# Antibody variants against bacterial ClpS

The target is the bacterial ATP-dependent Clp protease adapter protein ClpS.

Target sequence: MGASTSTIQKTRVKVKEPKRYKVIMHNDDFTSMEFVIFVLMNIFNKNEMEANDLMMKVHKGGSAIVGTYSYDIAKSKMEKTTALARQEGFPFKVTIEVV

Starting antibody Fv, with each chain numbered sequentially: VH: QVQLQQSGPRLVRPSQTLSLTCAISGDSITNTNAVWSWIRQSPSRGLEWLGRTLYKEQWYNYYAVSVKSRITVNPDTSRNQFTLQLNSVTPEDTALYYCARRLRRGSDEGPGDYWGQGTLVTVSS VL: QSALTQPASVSGSPGQSITISCTGTSSNIGLYDEVSWYQQHPDKAPKVLLYDVSKRPSGVSSRFSGSKSGNTASLTISGLQAEDQADYHCSSRGITEDLVFGGGTKLTVL

Backbone model:
């Protein structure tokens, strides 16, 4: 028997969720739609239907959110997409913003 | 008034390089609303887009798949002109070559085009 | 082998209306509203008649009109005149290339 008067304050460790970043593609009228579809499928893991839908949203709406990720993943996908666009001769703009 | 004046040789031997120049007056080659293009026309293929250069803080070049291994389009800001080089030509490259300015969609002029006068280039032995 | 299909020739009499078709695919005409039409007289560069399917640049006669349905664009020339005798080309934005063209249509005014 032990008198266990536990005054243990349950310190709830509040795990702060990591900030999430949305990746945004911007229309420029000079980047081929084939390139945008390729990037959406191969870098952003979209299927063909999703890639076509997002490509049209970029084209008609001026920009579109194409994914939401942790900072390091969003930045990596943005940089990879930008580098590939420049290699292919496109001024394609991709940005990230905190959600 | 925008004018595009073409120059360059009209006869090129097979396997050599076709080289044409397009001089621009009435606009600047660094106009960020403009796309500077090469287009050719032949009886067998009609009108055919070959490639373009454009300026947005840096130069961007893009070429048609059919010629991209052999083509270069070079802007020259000091002379306000751009050139076409097409390497390793064959008789199938015989065509009437045009340079053109196309404006980006959404400009006040629309995607209206100004075309050079055309240069007939014959590739023959 | 043009990416877009046009009739090789059409003809009409002065005062009549004629229509020239331009048929592509869901990857060009069916996908975009960026169809242009060009008039080309012998030994001259092409001249833009219409852009964005139906818009006329300043200085182009209202006798030239355009439309699109599905994968097919159409140029209509009303009140046909002798000076309309020329070659007519269509173009569209492609998914790979900036421009794809039709094979051209020779219009004869009889």
């Amino acid at each position: 028997m032990g008198a266990s008067t536990s005054t243990i304050q349950k310190t709830r460790v509040k795990v702060k969720e990591p900030k999430r970043y949305k990746v945004i593609m911007h229309n420029d009228d000079f980047t081929s739609m084939e390139f945008v579809i390729f990037v959406l499928m191969n870098i952003f893991n979209k299927n063909e239907m999703e890639a076509n839908d997002l490509m049209m949203k970029v084209h008609k709406g001026g920009s579109a959110i194409v994914g939401t990720y942790s900072y390091d993943i969003a930045k990596s996908k943005m940089e990879k997409t930008t580098a590939l666009a420049r290699q292919e001769g496109f001024p394609f703009k991709v940005t990230i913003e905190v959600v | 008034q925008v004018q595009l004046q073409q120059s360059g040789p009209r006869l090129v031997r097979p396997s050599q390089t076709l080289s044409l120049t397009c001089a621009i007056s009435g606009d600047s080659i660094t106009n960020t609303n403009a796309v500077w293009s090469w287009i050719r026309q032949s009886p067998s293929r009609g009108l055919e887009w070959l490639g373009r250069t454009l300026y947005k803080e840096q130069w961007y070049n893009y070429y048609a798949v059919s010629v991209k291994s052999r083509i270069t389009v070079n802007p020259d800001t000091s002379r306000n002109q751009f050139t076409l080089q097409l390497n390793s030509v064959t008789p199938e490259d015989t065509a009437l070559y045009y340079c053109a300015r196309r404006l980006r969609r959404g400009s006040d002029e629309g995607p209206g085009d100004y075309w050079g006068q055309g240069t007939l280039v014959t590739v023959s032995s | 082998q043009s990416a877009l299909t046009q009739p090789a020739s059409v003809s009409g009499s002065p005062g009549q209306s004629i229509t020239i078709s331009c048929t592509g695919t869901s990857s060009n005409i069916g996908l975009y509203d960026e169809v242009s039409w060009y008039q080309q007289h012998p030994d001259k560069a092409p001249k833009v008649l219409l852009y964005d399917v139906s818009k006329r640049p300043s200085g182009v006669s209202s006798r030239f009109s355009g439309s699109k349905s599905g994968n097919t664009a159409s140029l209509t020339i009303s009140g046909l005149q002798a000076e309309d005798q020329a070659d007519y080309h269509c173009s569209s934005r492609g998914i790979t290339e900036d421009l794809v063209f039709g094979g051209g249509t020779k219009l004869t005014v009889l």

The structures here are computed, and every effect on binding is a judgment drawn from a prediction of the interface, not a measurement.

## The light chain around target Met33 and Glu34

What happens with phenylalanine in place of light-chain Tyr32 and serine in place of light-chain Thr96? Predicted affinity is far lower than for the starting design, which stays on as the parent, the best design so far. In the parent, Tyr32 lies against target Met33 and His59, while Thr96 hydrogen-bonds to target Glu34. The mutations remove only a hydroxyl and a methyl group, yet the candidate has no reliable modelled position on ClpS. Either loss could be responsible.

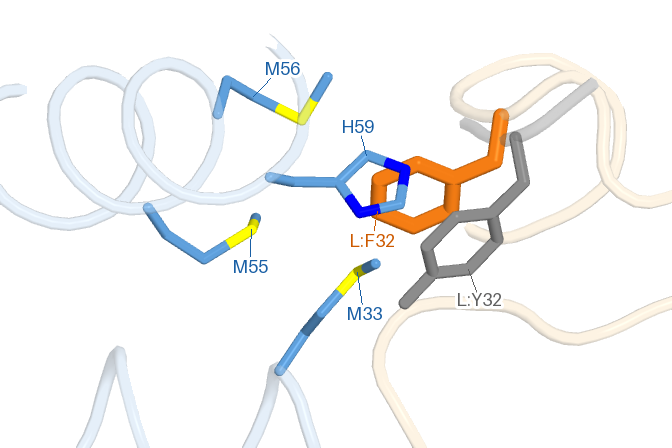
Phenylalanine (orange) in place of light-chain Tyr32 (gray), with target Met33, Met55, Met56 and His59 in blue. In every panel, a dashed line is a polar contact in that particular model; the text counts only contacts that most of the models share.

What about glutamine in place of light-chain Ile95? This candidate is predicted to bind about as well, and the parent is kept. Isoleucine touches target Met33 and makes backbone hydrogen bonds with Met33 and Glu34. Glutamine only rests against Glu34, and light-chain Thr96 loses its hydrogen bond to that residue. The contacts do not explain why these losses cost so little.

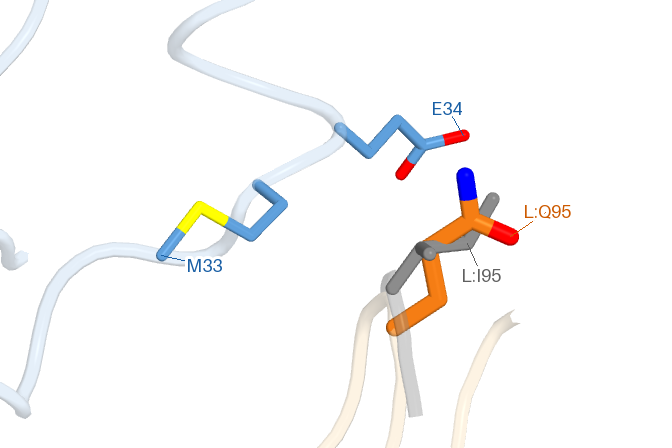
Glutamine in place of light-chain Ile95, beside target Met33 and Glu34.

## CDR-H2 and CDR-L3 against the target's loops

How does leucine fare in place of heavy-chain Arg52? It is predicted to destabilize the complex severely. The arginine hydrogen-bonds to the backbone of target Phe30 and Gly89, linking two separate loops. Leucine is shorter and its side chain cannot donate a hydrogen bond, which probably explains why no convincing complex emerges.

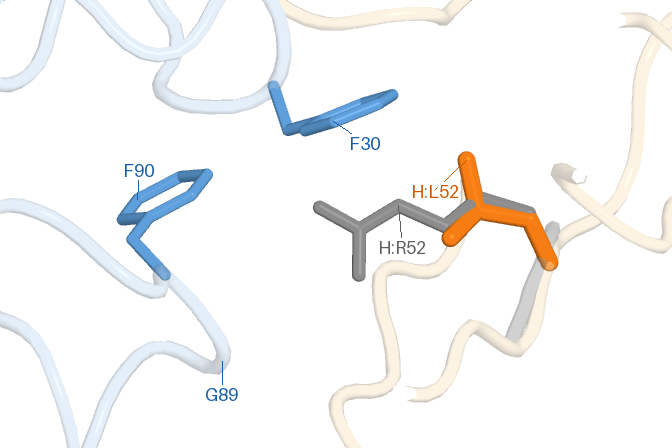
Leucine in place of heavy-chain Arg52, overlaid on the parent's pose with target Phe30, Gly89 and Phe90.

What comes of tyrosine in place of heavy-chain Asn61, together with lysine in place of light-chain Arg93? The candidate is predicted to bind worse. Asn61 only grazes target Glu88 and Gly89, whereas Arg93 sits against target Asp29 and hydrogen-bonds to the backbone of Thr31. Lysine keeps the charge but lacks arginine's broad guanidinium group. That may matter, although the new geometry is uncertain and the bulky tyrosine could also contribute.

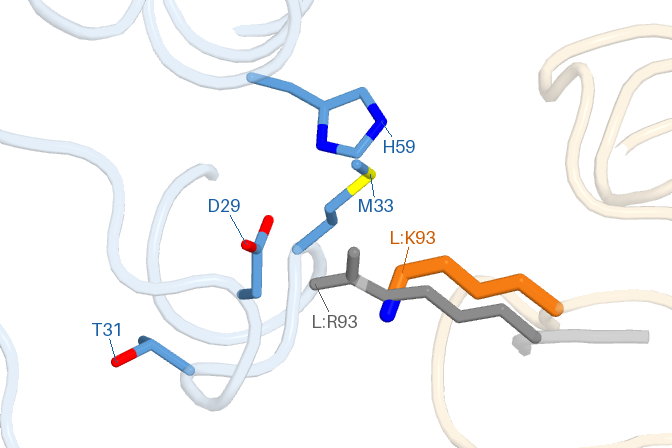
Lysine in place of light-chain Arg93, near target Asp29, Thr31, Met33 and His59.

And histidine in place of light-chain Arg93, with nothing else changed? Predicted affinity is much lower, and the antibody cannot be placed with any certainty. Histidine is shorter than arginine and mostly neutral. It plausibly falls short of the target's Thr31 backbone while offering little attraction to the acidic Asp29.

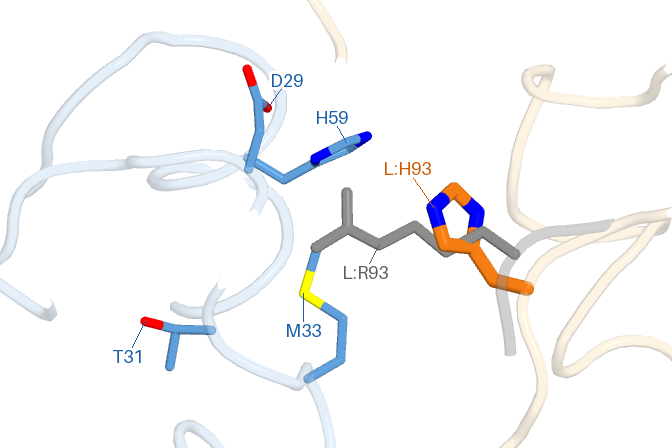
Histidine in place of light-chain Arg93, overlaid on the parent's pose with target Asp29, Thr31, Met33 and His59.

What does glycine do in place of heavy-chain Asn61? Predicted affinity is essentially unchanged, so the parent stays. Like asparagine, glycine only brushes target Glu88 and Gly89. Removing the whole side chain with so little effect suggests that it contributes little at this edge of the interface.

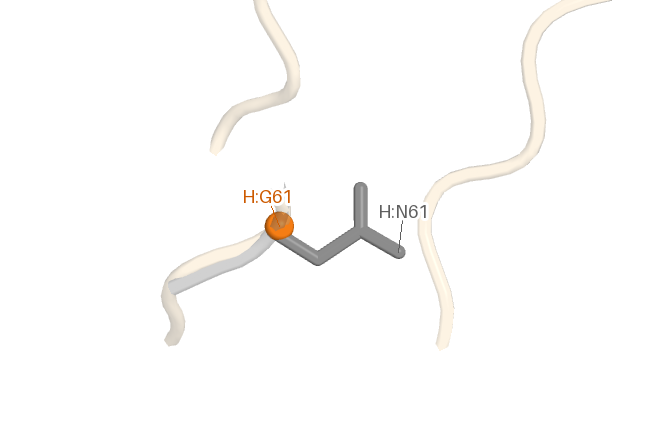
Glycine in place of heavy-chain Asn61, with no target residue near enough to draw.

## The patch from target Arg86 to Pro91

How does the complex respond to tryptophan in place of heavy-chain Tyr60 and glutamine in place of heavy-chain Arg105? The pair is predicted to destabilize it greatly. Tyr60 hydrogen-bonds to target Arg86 and nestles against Arg86, Gly89, Phe90 and Pro91, while Arg105 only skims target Asp29 and His59. The larger ring may fit tyrosine's site poorly, but with two mutations and no dependable structure, the cause stays open.

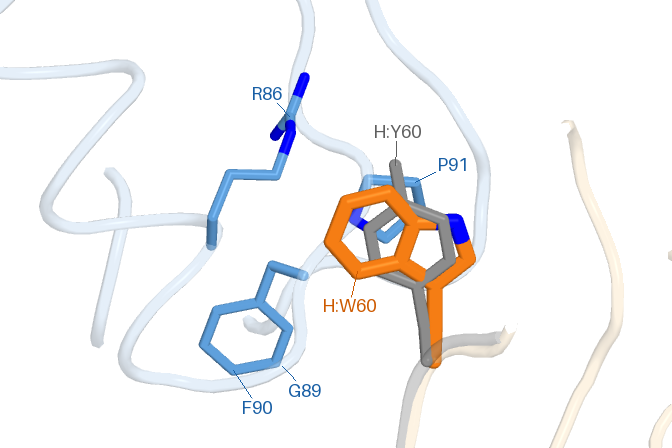
Tryptophan in place of heavy-chain Tyr60, with target Arg86, Gly89, Phe90 and Pro91.

What if the only mutation is lysine in place of heavy-chain Tyr60? This candidate is predicted to bind far worse and finds no settled orientation. Lysine gives up the flat ring that lies against target Phe90 and Pro91, and it would bring a positive charge near target Arg86. Lost packing and repulsion are both plausible causes.

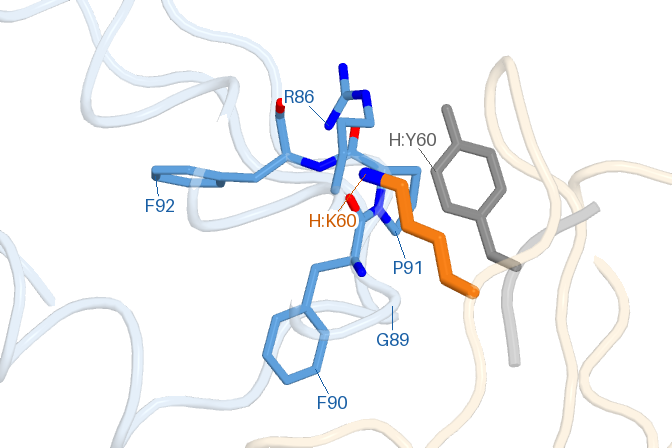
Lysine in place of heavy-chain Tyr60, overlaid on the parent's pose with target Arg86 and Gly89 through Phe92.

Where does phenylalanine in place of heavy-chain Tyr60 lead when paired with glutamate in place of light-chain Tyr32? Predicted affinity is lower. Phenylalanine keeps the ring but lacks the hydroxyl for bonding to target Arg86. Glutamate puts a charge where an aromatic ring meets target Met33 and His59. The new contacts are too uncertain to read, and the two effects cannot be separated.

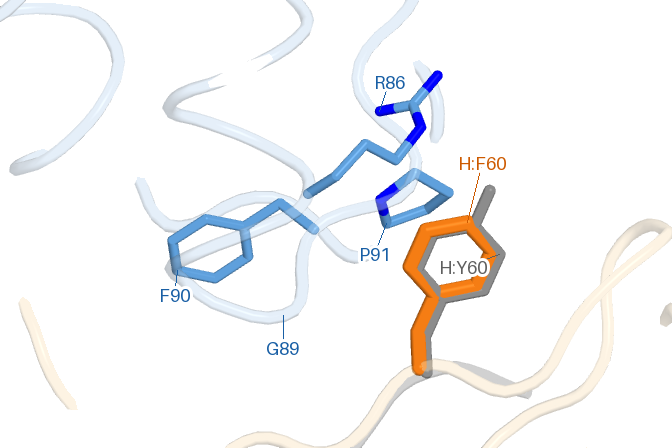
Phenylalanine in place of heavy-chain Tyr60, with target Arg86, Gly89, Phe90 and Pro91.

## The heavy chain around target Phe30

What is the effect of alanine in place of heavy-chain Val35? Predicted affinity is higher, and this candidate becomes the parent. Both side chains touch target Phe30 from CDR-H1, but new contacts appear in CDR-H3. Heavy-chain Arg104 and Arg105 now press against target Asp29, and Arg105 hydrogen-bonds to the backbone of target His59. The smaller residue may let Phe30 seat more comfortably, drawing the neighboring surfaces together.

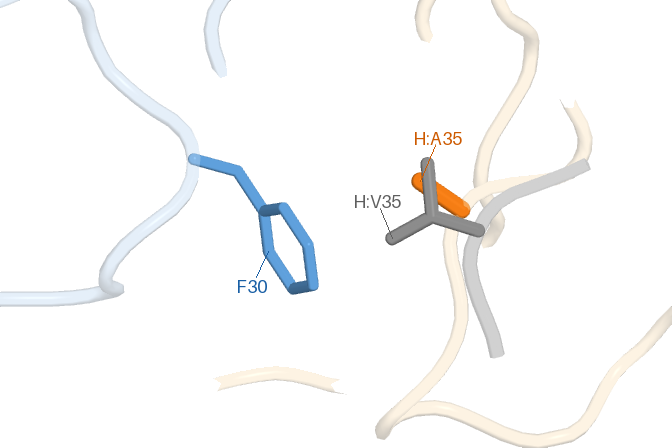
Alanine in place of heavy-chain Val35, next to target Phe30.

How about methionine in place of both heavy-chain Thr32 and heavy-chain Asn33? The candidate is predicted to bind much worse than its new parent, with no trustworthy arrangement of the complex. The original residues make only glancing contact with target Phe30, so direct contacts do not account for the drop. Two long, nonpolar side chains might crowd or reshape CDR-H1.

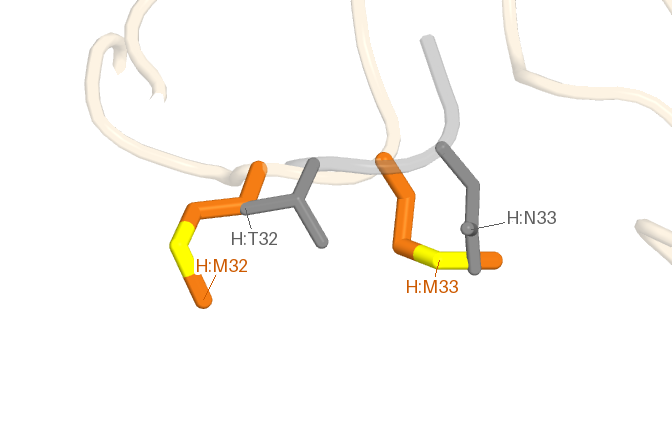
Methionines in place of heavy-chain Thr32 and Asn33, with no target residue near enough to draw.

What follows from tryptophan in place of heavy-chain Leu54 and tyrosine in place of heavy-chain Arg105? Together they are predicted to destabilize the complex strongly. In this parent, Leu54 meets target Phe30 and Pro91, and Arg105 forms a salt bridge with target Asp29 alongside its bond to His59. Crowding by either ring or loss of the charge could be at fault, but the modelled placement is too doubtful to tell.

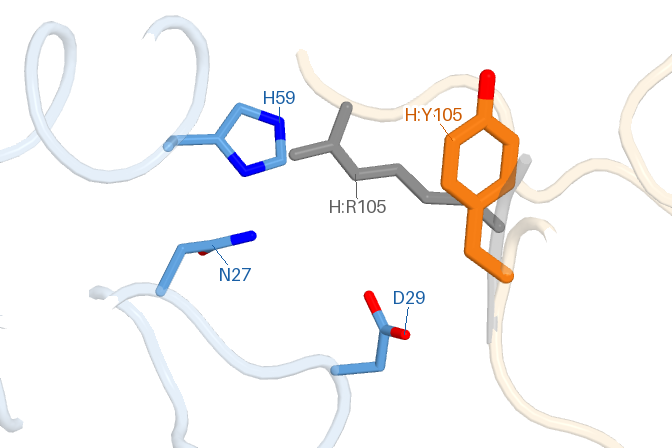
Tyrosine in place of heavy-chain Arg105, near target Asn27, Asp29 and His59.

## The target's acidic residues and nearby helices

What does aspartate bring in place of light-chain Thr96? Predicted affinity falls steeply. Threonine touches and hydrogen-bonds to target Glu34, whereas the aspartate candidate has no well-defined binding mode. Repulsion between neighboring carboxylates is a likely reason, especially since the earlier glutamine at light-chain position 95 loses the same hydrogen bond at little cost.

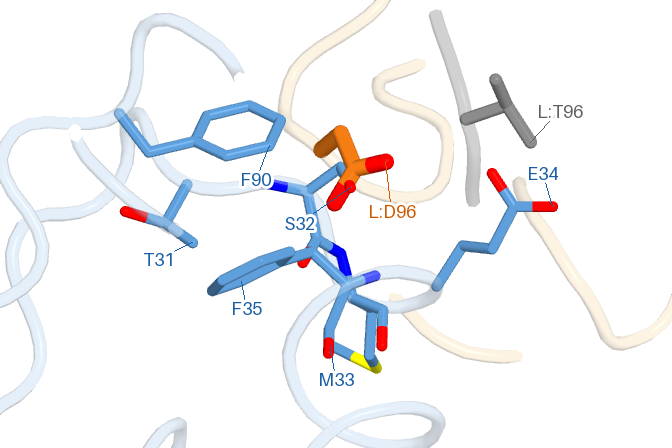
Aspartate in place of light-chain Thr96, overlaid on the parent's pose with target Thr31 through Phe35 and Phe90.

How does leucine compare in place of heavy-chain Arg104? The candidate is predicted to bind far worse. Leucine still contacts target Asp29 and Phe30, but it cannot reproduce arginine's salt bridge to Asp29. Heavy-chain Lys56 also loses touch with target Phe30, and heavy-chain Arg105 lets go of target His59. Filling the space appears insufficient here without the positive charge.

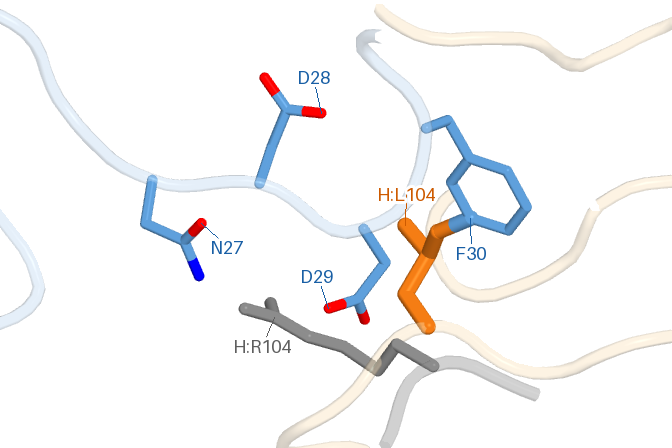
Leucine in place of heavy-chain Arg104, with target Asn27, Asp28, Asp29 and Phe30.

What changes with phenylalanine in place of light-chain Leu31? Predicted affinity is lower. Leucine lies against target Met33 and Met56, while the ring meets Met33 and Met55. Farther away, heavy-chain Arg52 and Arg105 lose their hydrogen bonds to target Phe30 and His59 respectively, and light-chain Arg93 loses its packing against target Asp29. An aromatic ring generally suits methionines, but this one may nudge the whole antibody out of register.

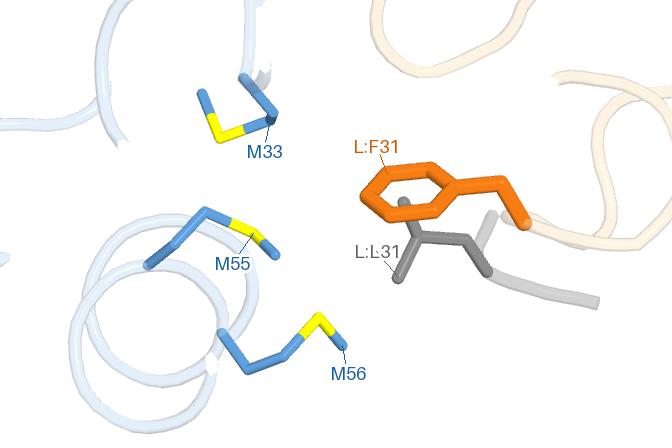
Phenylalanine in place of light-chain Leu31, among target Met33, Met55 and Met56.

What results from tyrosine in place of heavy-chain Arg52 and phenylalanine in place of heavy-chain Arg105? The mutations are predicted to destabilize the complex sharply, leaving its geometry unresolved. Tyrosine is unlikely to reproduce Arg52's bonds to the backbone of target Phe30 and Gly89, and phenylalanine cannot form a salt bridge with target Asp29. The result agrees with the earlier leucine at position 52, though this pair isolates neither mutation.

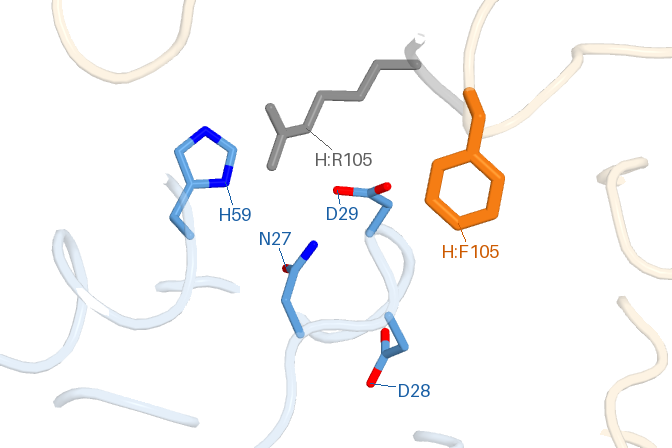
Phenylalanine in place of heavy-chain Arg105, overlaid on the parent's pose with target Asn27, Asp28, Asp29 and His59.

And lysine in place of heavy-chain Arg105, with serine in place of heavy-chain Pro111? This candidate is predicted to bind better, and both mutations pass into the parent. Lysine only grazes target Asp29, giving up arginine's salt bridge and its bond to target His59. Neither residue at position 111 contacts ClpS steadily. Elsewhere, heavy-chain Lys68 in the framework gains a salt bridge with target Glu88. A change in CDR-H3 shape might allow a better overall fit, but the local contacts do not explain the gain, and neither mutation can take sole credit.

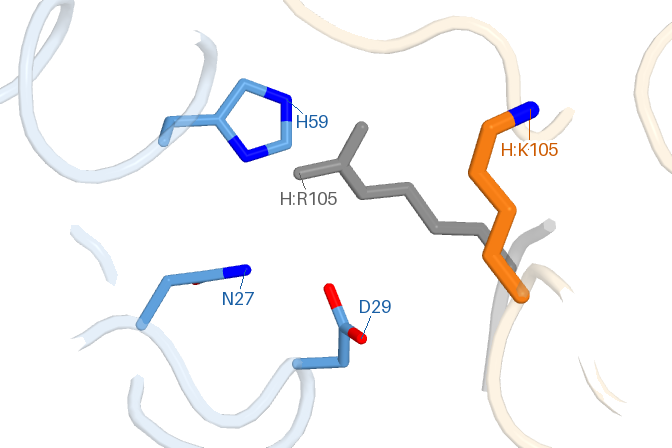
Lysine in place of heavy-chain Arg105, near target Asn27, Asp29 and His59.

What happens with phenylalanine in place of light-chain Ile95? It is predicted to stabilize the complex and is carried forward. The ring keeps isoleucine's packing against target Met33 and Glu34 and extends to Ile37. The backbone hydrogen bond with Glu34 survives, though the one with Met33 does not, and light-chain Leu31 gains contact with target Met33. Fuller coverage of this helix's nonpolar surface probably outweighs the lost bond.

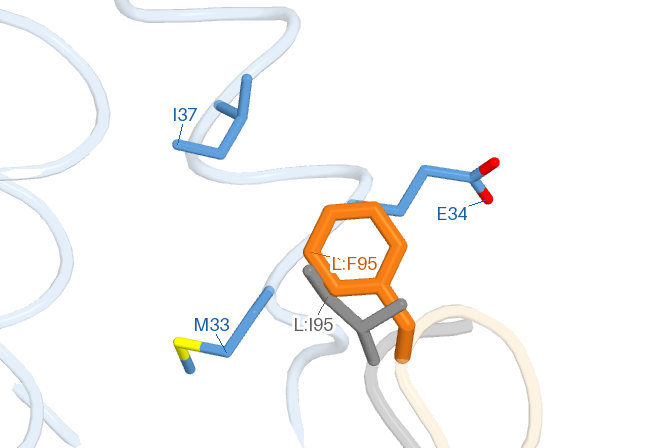
Phenylalanine in place of light-chain Ile95, against target Met33, Glu34 and Ile37.

## The interface as a whole

The best design in the series has alanine in place of heavy-chain Val35, lysine in place of heavy-chain Arg105, serine in place of heavy-chain Pro111 and phenylalanine in place of light-chain Ile95. Its predicted affinity is far higher than the starting design's, and its interface is modelled with confidence.

Its sequence: VH: QVQLQQSGPRLVRPSQTLSLTCAISGDSITNTNAAWSWIRQSPSRGLEWLGRTLYKEQWYNYYAVSVKSRITVNPDTSRNQFTLQLNSVTPEDTALYYCARRLRKGSDEGSGDYWGQGTLVTVSS VL: QSALTQPASVSGSPGQSITISCTGTSSNIGLYDEVSWYQQHPDKAPKVLLYDVSKRPSGVSSRFSGSKSGNTASLTISGLQAEDQADYHCSSRGFTEDLVFGGGTKLTVL

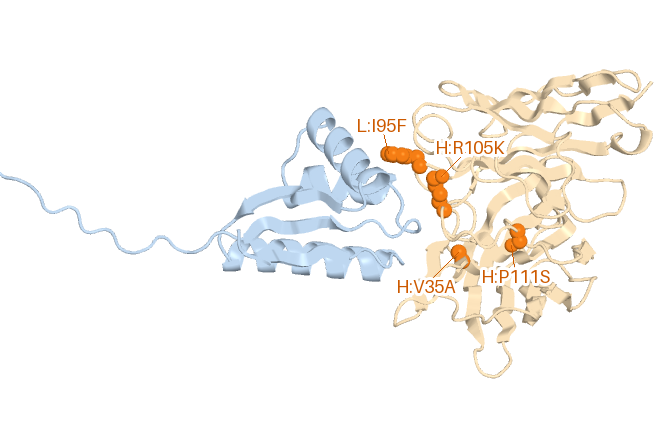
The whole final complex, with ClpS in pale blue, the antibody in pale orange and side chains that differ from the start as orange spheres.

Around the target's Asp29 to Thr31 loop, the predictions favor arginines. Heavy-chain Arg104 and light-chain Arg93 form salt bridges with Asp29, while heavy-chain Arg52 holds the target backbone at Phe30 and Gly89. Beside target Phe30, they prefer a small alanine to valine at heavy-chain position 35. Lysine at heavy-chain position 105 and serine at 111 are supported only as a pair.

On either side of that loop, they favor well-placed aromatic rings: heavy-chain Tyr60 against the target's Arg86 to Pro91 patch, and light-chain Phe95 over target Met33 and Ile37. Light-chain Leu31 and Tyr32 also cover Met33, although the case for Tyr32 rests on paired mutations. Next to target Glu34, they favor the neutral, polar light-chain Thr96.

The changes to avoid, by these predictions, are uncharged replacements for the key arginines and like charges beside target Glu34 or Arg86. Extra bulk has to be judged site by site, since the phenylalanine that raises predicted affinity at light-chain position 95 lowers it at position 31.